# Side-chain replacements in a minibinder for a Streptomyces DUF5133 protein

The target is a DUF5133 domain-containing protein from Streptomyces.

Target sequence: MITPQPQILRALLARYADARIMQFENDTAANRSVLDDIAYTLCVTTGTCGIEEALATADDFLAGQQRAARAPRLSAPDTTPVSPTLAA

Starting binder: SPAEEARRKRDLMVIIKQVMIVVMTLPEKEKRMLGKEVEALQRRLKNGESIKAVLKEVKKLFKRIQAAKAAN

Backbone model:
């Protein structure tokens, strides 16, 4: 699976929204082709088989990335320094 | 036709949701400010404002979203 950079996903999501607006306003083969190309790229980038799944996956990934970047909310450090389970 | 109008209204609502997804990728200040404007557009469409009028405002708002994204 490709591990996408968050900036690439954000750019793809913005390009997808723009292409949806263009196709909605002007139903042309050219606008449909642009929309389909971006949707395909989103599917490849997210490792998904459909645009709805791709959008959900991208949104979930970016939400997780923002949490990790803003505050490392990983498990708290082990507070039992002599615990034998820590060695296992 | 009324059926086509209803379909286009639903499609525009989906587009507005996708615009919100883009807003959610912005820093917290821009996310909060622009998100309220996206929500207002959803409400205007639900309240019967014309598709053409709402689409015009979606396009204007999206340009501002793109400018905010480029600044960050």
């Amino acid at each position: 699976m490709i591990t996408p950079q968050p900036q690439i996903l954000r750019a793809l999501l913005a390009r997808y929204a723009d292409a949806r607006i263009m196709q909605f306003e002007n139903d042309t083969a050219a606008n449909r082709s642009v929309l389909d190309d971006i949707a395909y790229t989103l599917c490849v980038t997210t490792g998904t088989c459909g645009i709805e799944e791709a959008l959900a996956t991208a949104d979930d990934f970016l939400a997780g990335q923002q949490r990790a970047a803003r505050a490392p909310r990983l498990s708290a450090p082990d507070t039992t320094p002599v615990s034998p389970t820590l060695a296992a | 036709s009324p059926a086509e109008e209803a379909r286009r209204k639903r499609d525009l609502m989906v587009i507005i949701k996708q615009v919100m997804i883009v807003v959610m990728t912005l820093p917290e200040k821009e996310k909060r400010m622009l998100g309220k404007e996206v929500e207002a557009l959803q409400r205007r469409l639900k309240n019967g404002e014309s598709i053409k009028a709402v689409l015009k405002e979606v396009k204007k708002l999206f340009k501002r979203i793109q400018a905010a994204k480029a600044a960050n």

Every structure and outcome here is computed from a model of the interface, not measured.

## Phe62Trp

The starting design is the first incumbent, the design to beat. Its Phe62, on helix 3, rests against target Ala14, Ala17, Asp18 and Ile21. Is the Phe62Trp variant going to bind the target worse?

Prediction: No, about equally. Tryptophan keeps those neighbours and adds a hydrogen bond to Asp18, with no clear benefit. Either large aromatic ring seems to serve, and Phe62 stays.

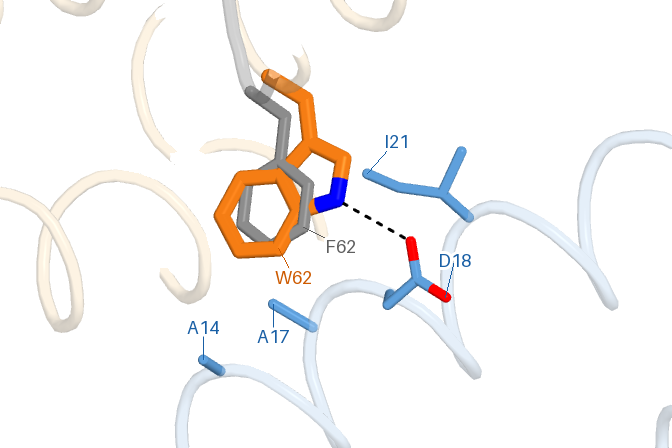
Phe62Trp, with the old side chain in gray, the new one in orange, and target Ala14, Ala17, Asp18 and Ile21 in blue. In every panel, a dashed line is a polar contact in that particular model; a bond that most other predictions lack is treated as absent in the text.

## Ile15Met

On binder helix 1, Ile15 nestles against target Arg20, Ile21 and Phe24. Does the Ile15Met variant enhance binding?

Prediction: No, it sharply reduces modelled binding. Methionine touches the same residues, so the contacts alone don't explain the loss. Perhaps a long, flexible chain fits less well than a compact, branched one.

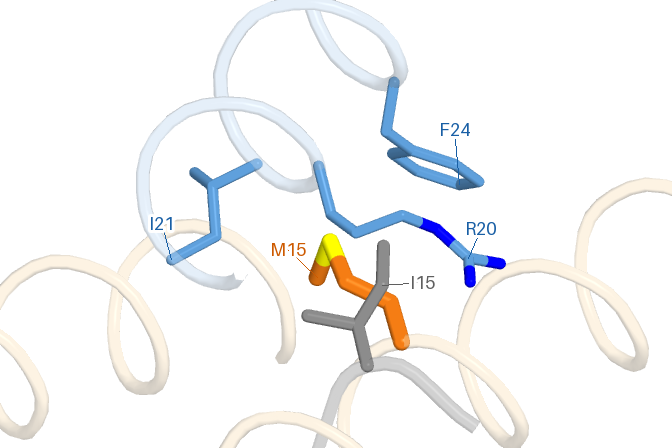
Ile15Met beside target Arg20, Ile21 and Phe24.

## Lys59Ala

Lys59, on binder helix 3, lies against target Glu25 and forms a salt bridge with it. Any binding penalty from Lys59Ala?

Prediction: Yes, a penalty is expected. Alanine only grazes target Ile21 and Glu25. Losing both the charge pairing and lysine's long packing surface is the likely cost.

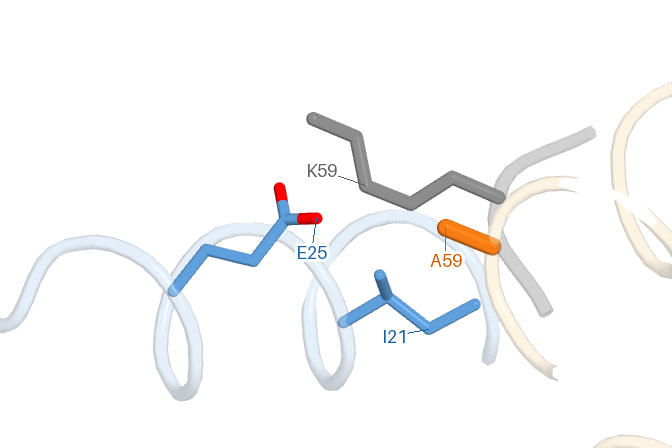
Lys59Ala with target Ile21 and Glu25.

## Phe62His

Binder Phe62 spans target Ala14, Ala17, Asp18 and Ile21. Assume Phe62His is introduced. Is binding predicted to drop?

Prediction: Yes, it is predicted to drop. Histidine keeps Asp18 and Ile21 but loses both alanines, and a new contact between binder Gln18 and target Leu55 doesn't compensate. The smaller, more polar ring probably covers this largely nonpolar patch less well.

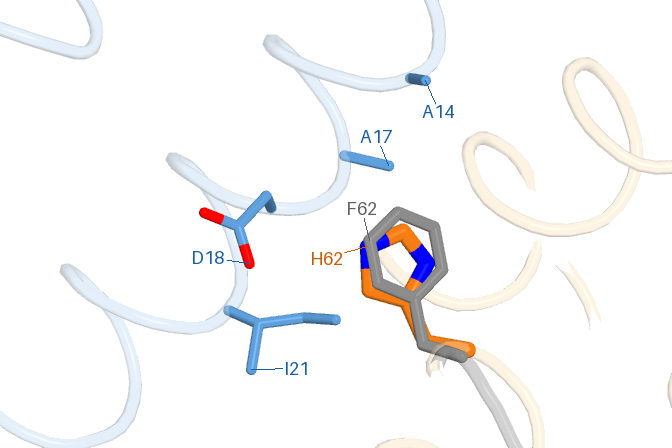
Phe62His facing target Ala14, Ala17, Asp18 and Ile21.

## Ile21Trp

The binder's own Ile21, on helix 1, touches target Leu13. Is binding gained or reduced with Ile21Trp?

Prediction: Reduced, in the model. Tryptophan leaves Leu13 for target Leu55 and Asp59. That may be a poor trade, giving up a hydrophobic contact to set a bulky, uncharged ring beside an acid.

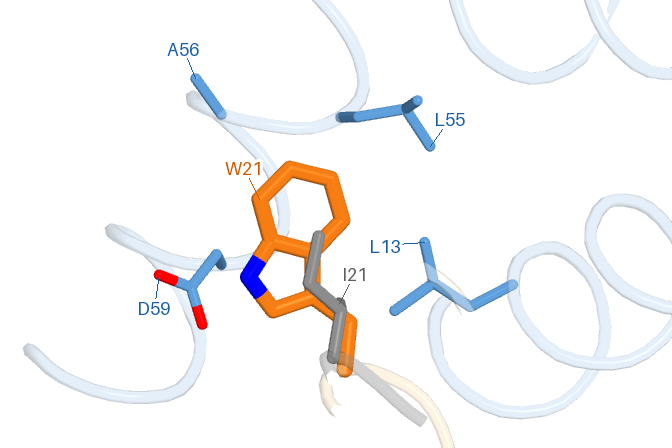
Ile21Trp near target Leu13, Leu55, Ala56 and Asp59.

## Ile15Val

Binder Ile15 meets target Arg20, Ile21 and Phe24, and valine would shorten it by one carbon. Is the Ile15Val variant going to bind worse?

Prediction: No, it is expected to bind about equally. Valine keeps the same partners. Like isoleucine, and unlike methionine, it branches next to the backbone, which suggests that this shape matters. The incumbent is unchanged.

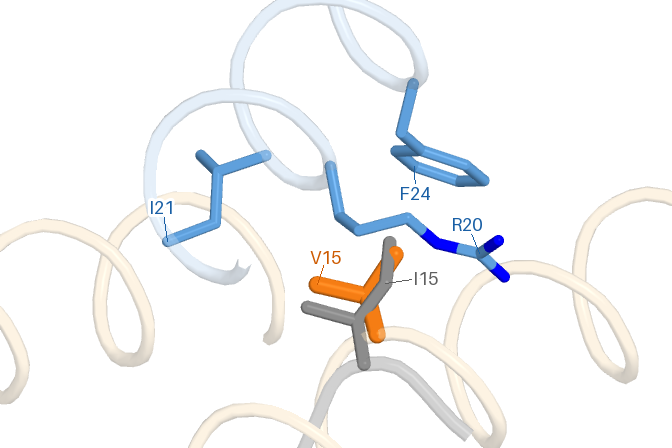
Ile15Val against target Arg20, Ile21 and Phe24.

## Val19Tyr

Val19, on binder helix 1, makes only glancing contact with target Ile21. Does Val19Tyr enhance binding to the target?

Prediction: No, it greatly reduces predicted binding. The variant finds no reliable placement on the target, so there are no new contacts to interpret. One possibility is that tyrosine is too large for the space valine occupies.

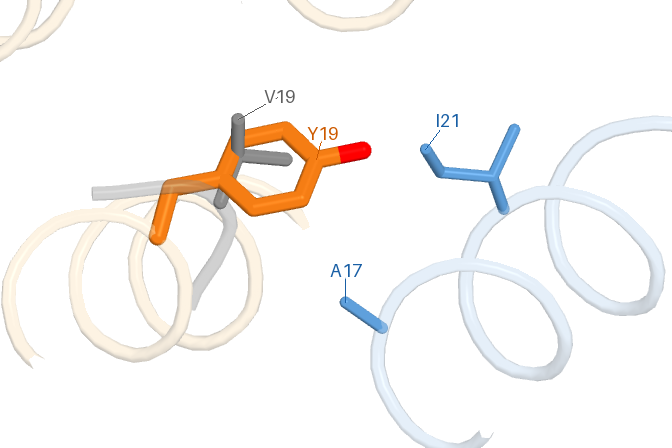
Val19Tyr with target Ala17 and Ile21.

## Phe62Gly

The ring of binder Phe62 covers target Ala14, Ala17, Asp18 and Ile21. Any binding penalty from Phe62Gly?

Prediction: Yes, a computed penalty. Glycine makes no lasting contact with the target, although binder Val58 now reaches target Ile21. As with histidine, lost nonpolar coverage is the likely cause, and glycine may also loosen the helix.

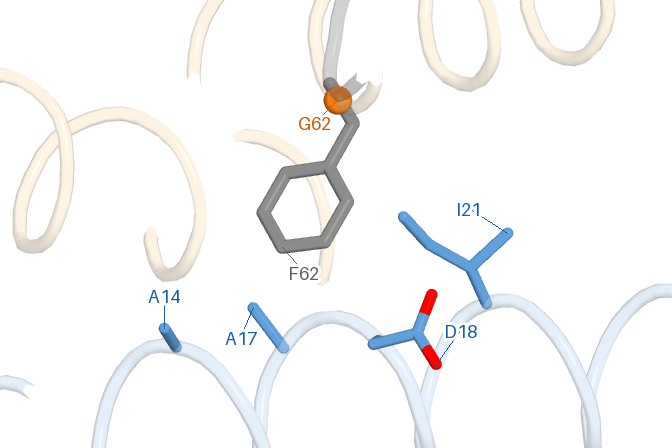
Phe62Gly opposite target Ala14, Ala17, Asp18 and Ile21.

## Ile15Gln

Binder Ile15 offers a purely hydrocarbon surface to target Arg20, Ile21 and Phe24. Suppose Ile15Gln is introduced. Is binding predicted to drop?

Prediction: Yes, and steeply. The model no longer settles on a trustworthy arrangement of the complex. Glutamine is polar and lacks the branch near the backbone, so the result fits a preference for compact hydrophobic residues here.

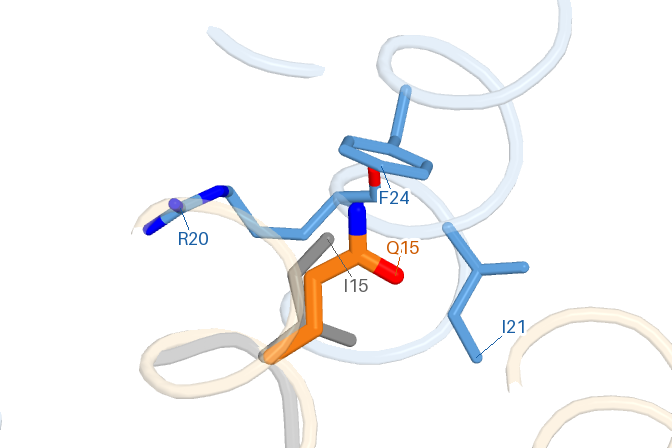
Ile15Gln, laid onto the earlier design's pose, with target Arg20, Ile21 and Phe24.

## Leu55Trp

The binder's Leu55, on helix 3, leans on target Phe24 and Glu25. Is binding gained or reduced with Leu55Trp?

Prediction: Greatly reduced, in the model. Tryptophan keeps both partners and adds target Ile21, while binder Val14 meets target Arg20. However, binder Leu12 and Ile51 lose target Phe24, and binder Val22 loses target Leu13. The large ring appears to disrupt more useful packing than it supplies.

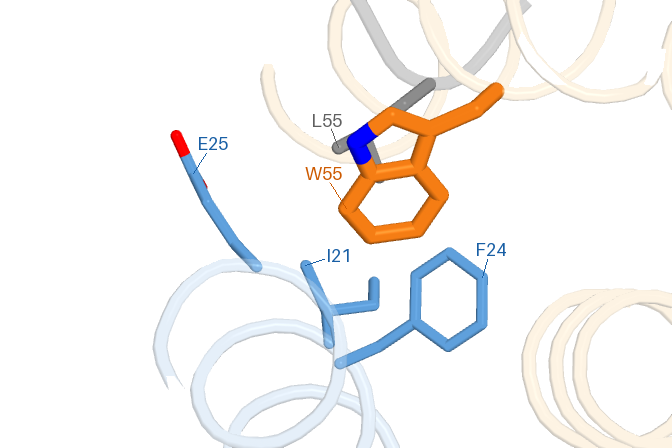
Leu55Trp beside target Ile21, Phe24 and Glu25.

## Lys69Asn

Near the end of binder helix 3, Lys69 touches target Ala14. What's the likely effect of Lys69Asn?

Prediction: Likely no real change in binding. Asparagine only brushes Ala14, and binder Gln18 picks up target Leu55. The lysine contact seems to contribute little, and the starting design remains the incumbent.

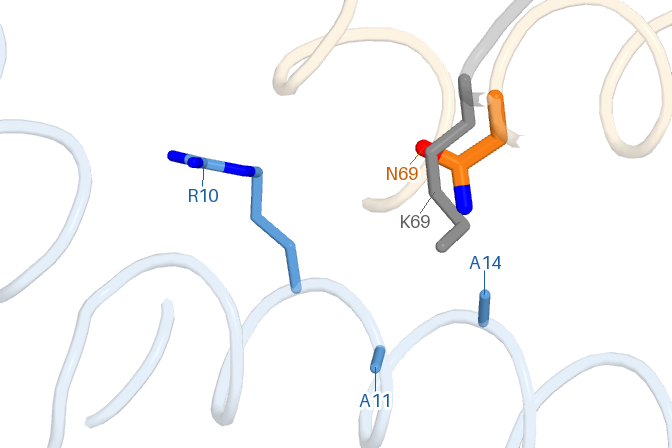
Lys69Asn near target Arg10, Ala11 and Ala14.

## Val14Asp

Val14, on binder helix 1, sits just within reach of target Arg20. Is the Val14Asp variant going to bind worse?

Prediction: No, it is predicted to bind better. Aspartate forms a salt bridge with Arg20. Nearby, target Ile21 gains contact with binder Val58 and loses it with binder Ile15. Turning a marginal contact into a charge pair probably explains the gain. This variant becomes the incumbent, and Asp14 is carried forward.

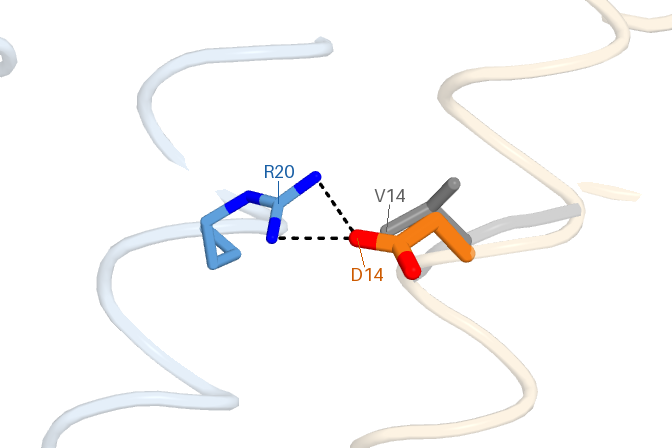
Val14Asp with target Arg20.

## Leu55Asp

In the new incumbent, binder Leu55 still rests on target Phe24 and Glu25. Does Leu55Asp enhance binding?

Prediction: No, it severely reduces modelled binding. Aspartate scarcely reaches Phe24, and the binder shifts. Its Gln18 now meets target Ala17, Arg20 and Ile21, but its Arg8 and Asp11 leave target Phe24 and its Val22 leaves target Leu13. A short acid is probably a poor partner for the aromatic ring, and target Glu25 may repel it.

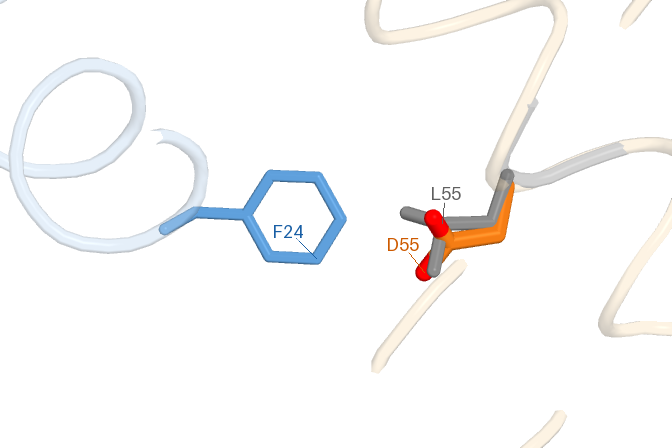
Leu55Asp beside target Phe24, with the old binder laid onto the new pose.

## Thr25Asn

Farther along binder helix 1, Thr25 touches target Arg10. Any binding penalty from Thr25Asn?

Prediction: None is expected, and no bonus either. Asparagine keeps Arg10 and adds target Leu62, but that extra contact apparently offers little. The incumbent stands.

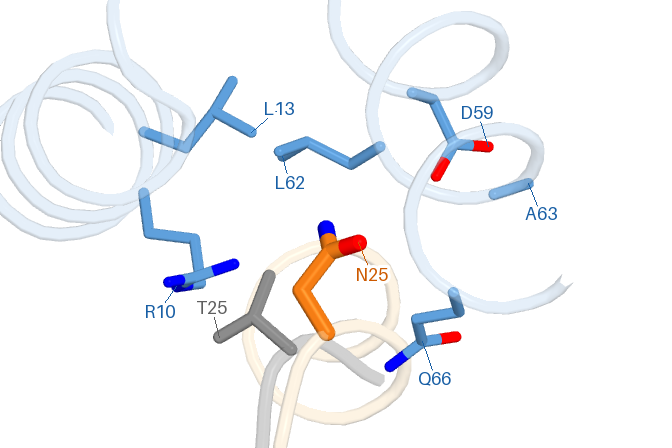
Thr25Asn among target Arg10, Leu13, Asp59, Leu62, Ala63 and Gln66.

## Thr25His

Binder Thr25 again starts with target Arg10 as its partner. Assume Thr25His is introduced. Is binding predicted to drop?

Prediction: No, it is predicted to rise. Histidine lies against target Arg10, Leu62 and Ala63 and hydrogen-bonds to target Asp59. Binder Ile21 also switches from target Leu13 to Asp59. The ring's broader packing and its bond to the acid, which asparagine doesn't make, plausibly account for the gain. His25 joins Asp14 in the incumbent.

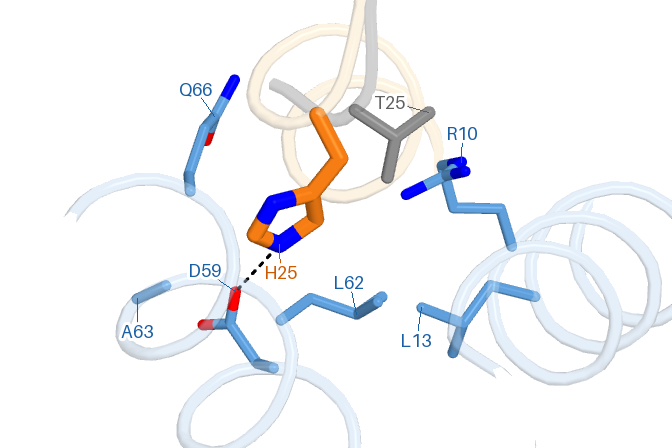
Thr25His among target Arg10, Leu13, Asp59, Leu62, Ala63 and Gln66.

## Ile15Val, with Asp14 and His25 in place

Binder Ile15 now contacts target Arg20 and Phe24. Is binding gained or reduced with Ile15Val in this setting?

Prediction: Neither; computed binding is about unchanged. Valine keeps Arg20 and trades Phe24 for target Ile21. Binder Gln18 gains target Ala17, while binder Ile21 loses target Asp59. The two branched residues again look interchangeable, and Ile15 stays.

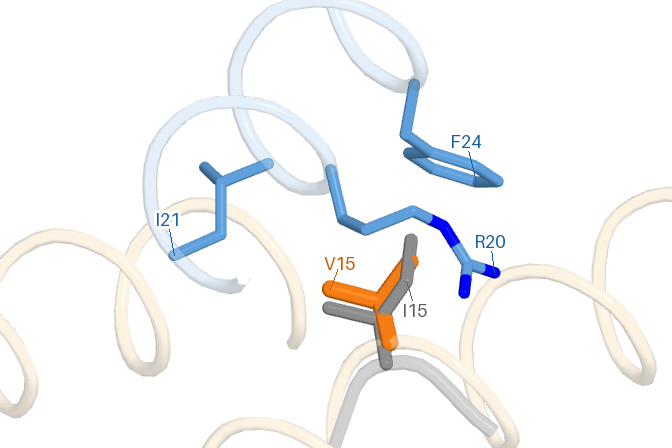
Ile15Val with target Arg20, Ile21 and Phe24.

## Ile21Arg

In the incumbent, binder Ile21 sits against target Asp59. What's the likely effect of Ile21Arg?

Prediction: Likely a gain in binding. Arginine runs along target Leu13, Leu55 and Asp59 and forms a salt bridge with the aspartate. Its hydrocarbon stem probably suits the leucines while its charged tip suits the acid, a combination tryptophan lacks, though that replacement is tested in a different background. Arg21 enters the incumbent.

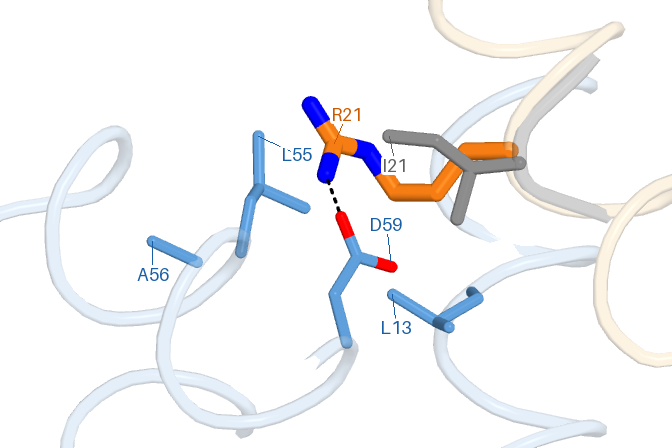
Ile21Arg near target Leu13, Leu55, Ala56 and Asp59.

## Lys69Leu

Binder Lys69 still contacts target Ala14. Is the Lys69Leu variant going to bind worse?

Prediction: No, it is expected to bind about equally. Leucine touches target Arg10 instead. Together with the asparagine result, this suggests a tolerant position at the edge of the interface. Lys69 stays.

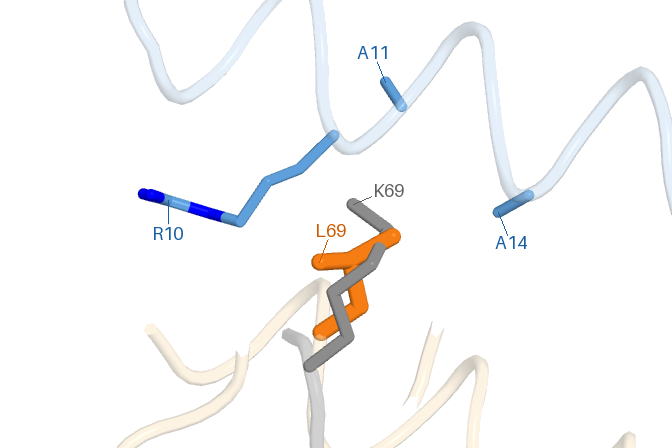
Lys69Leu near target Arg10, Ala11 and Ala14.

## Val14Asp + Thr25His + Ile21Arg

The best design overall combines Val14Asp + Thr25His + Ile21Arg. It is predicted to bind far better than the starting design, and its interface is modelled with confidence.

Final binder: SPAEEARRKRDLMDIIKQVMRVVMHLPEKEKRMLGKEVEALQRRLKNGESIKAVLKEVKKLFKRIQAAKAAN

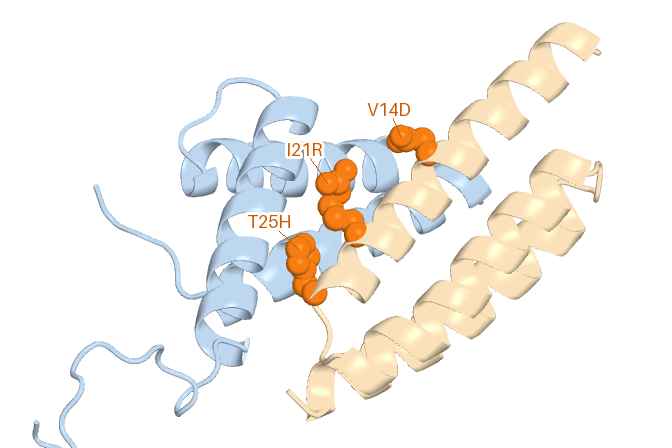
The whole final complex, with the target in pale blue, the binder in pale orange, and side chains that differ from the start as orange spheres.

## What this target wants from a binder

The predictions favor a closely fitted hydrophobic centre. Binder Leu12, Ile15, Ile51 and Leu55 gather around target Phe24, along with binder Arg8 and Asp11. Position 15 does best with a compact, branched isoleucine or valine, and position 55 with leucine. Binder position 62 calls for a large aromatic, phenylalanine or tryptophan, over target Ala14, Ala17 and Ile21.

Around that centre, the predictions favor partners for the target's charges: binder Asp14 for target Arg20, binder Lys59 for target Glu25, and binder Arg21 and His25 for target Asp59. Binder position 69 appears to matter little.

On the binder, the largest predicted losses come from methionine or glutamine at 15, tyrosine at 19, and tryptophan or aspartate at 55. Tryptophan at 21, alanine at 59, and histidine or glycine at 62 are also worth avoiding. Extra contacts alone are a poor guide: the favored replacements add a salt bridge or hydrogen bond to a charged target residue while leaving the hydrophobic centre largely intact.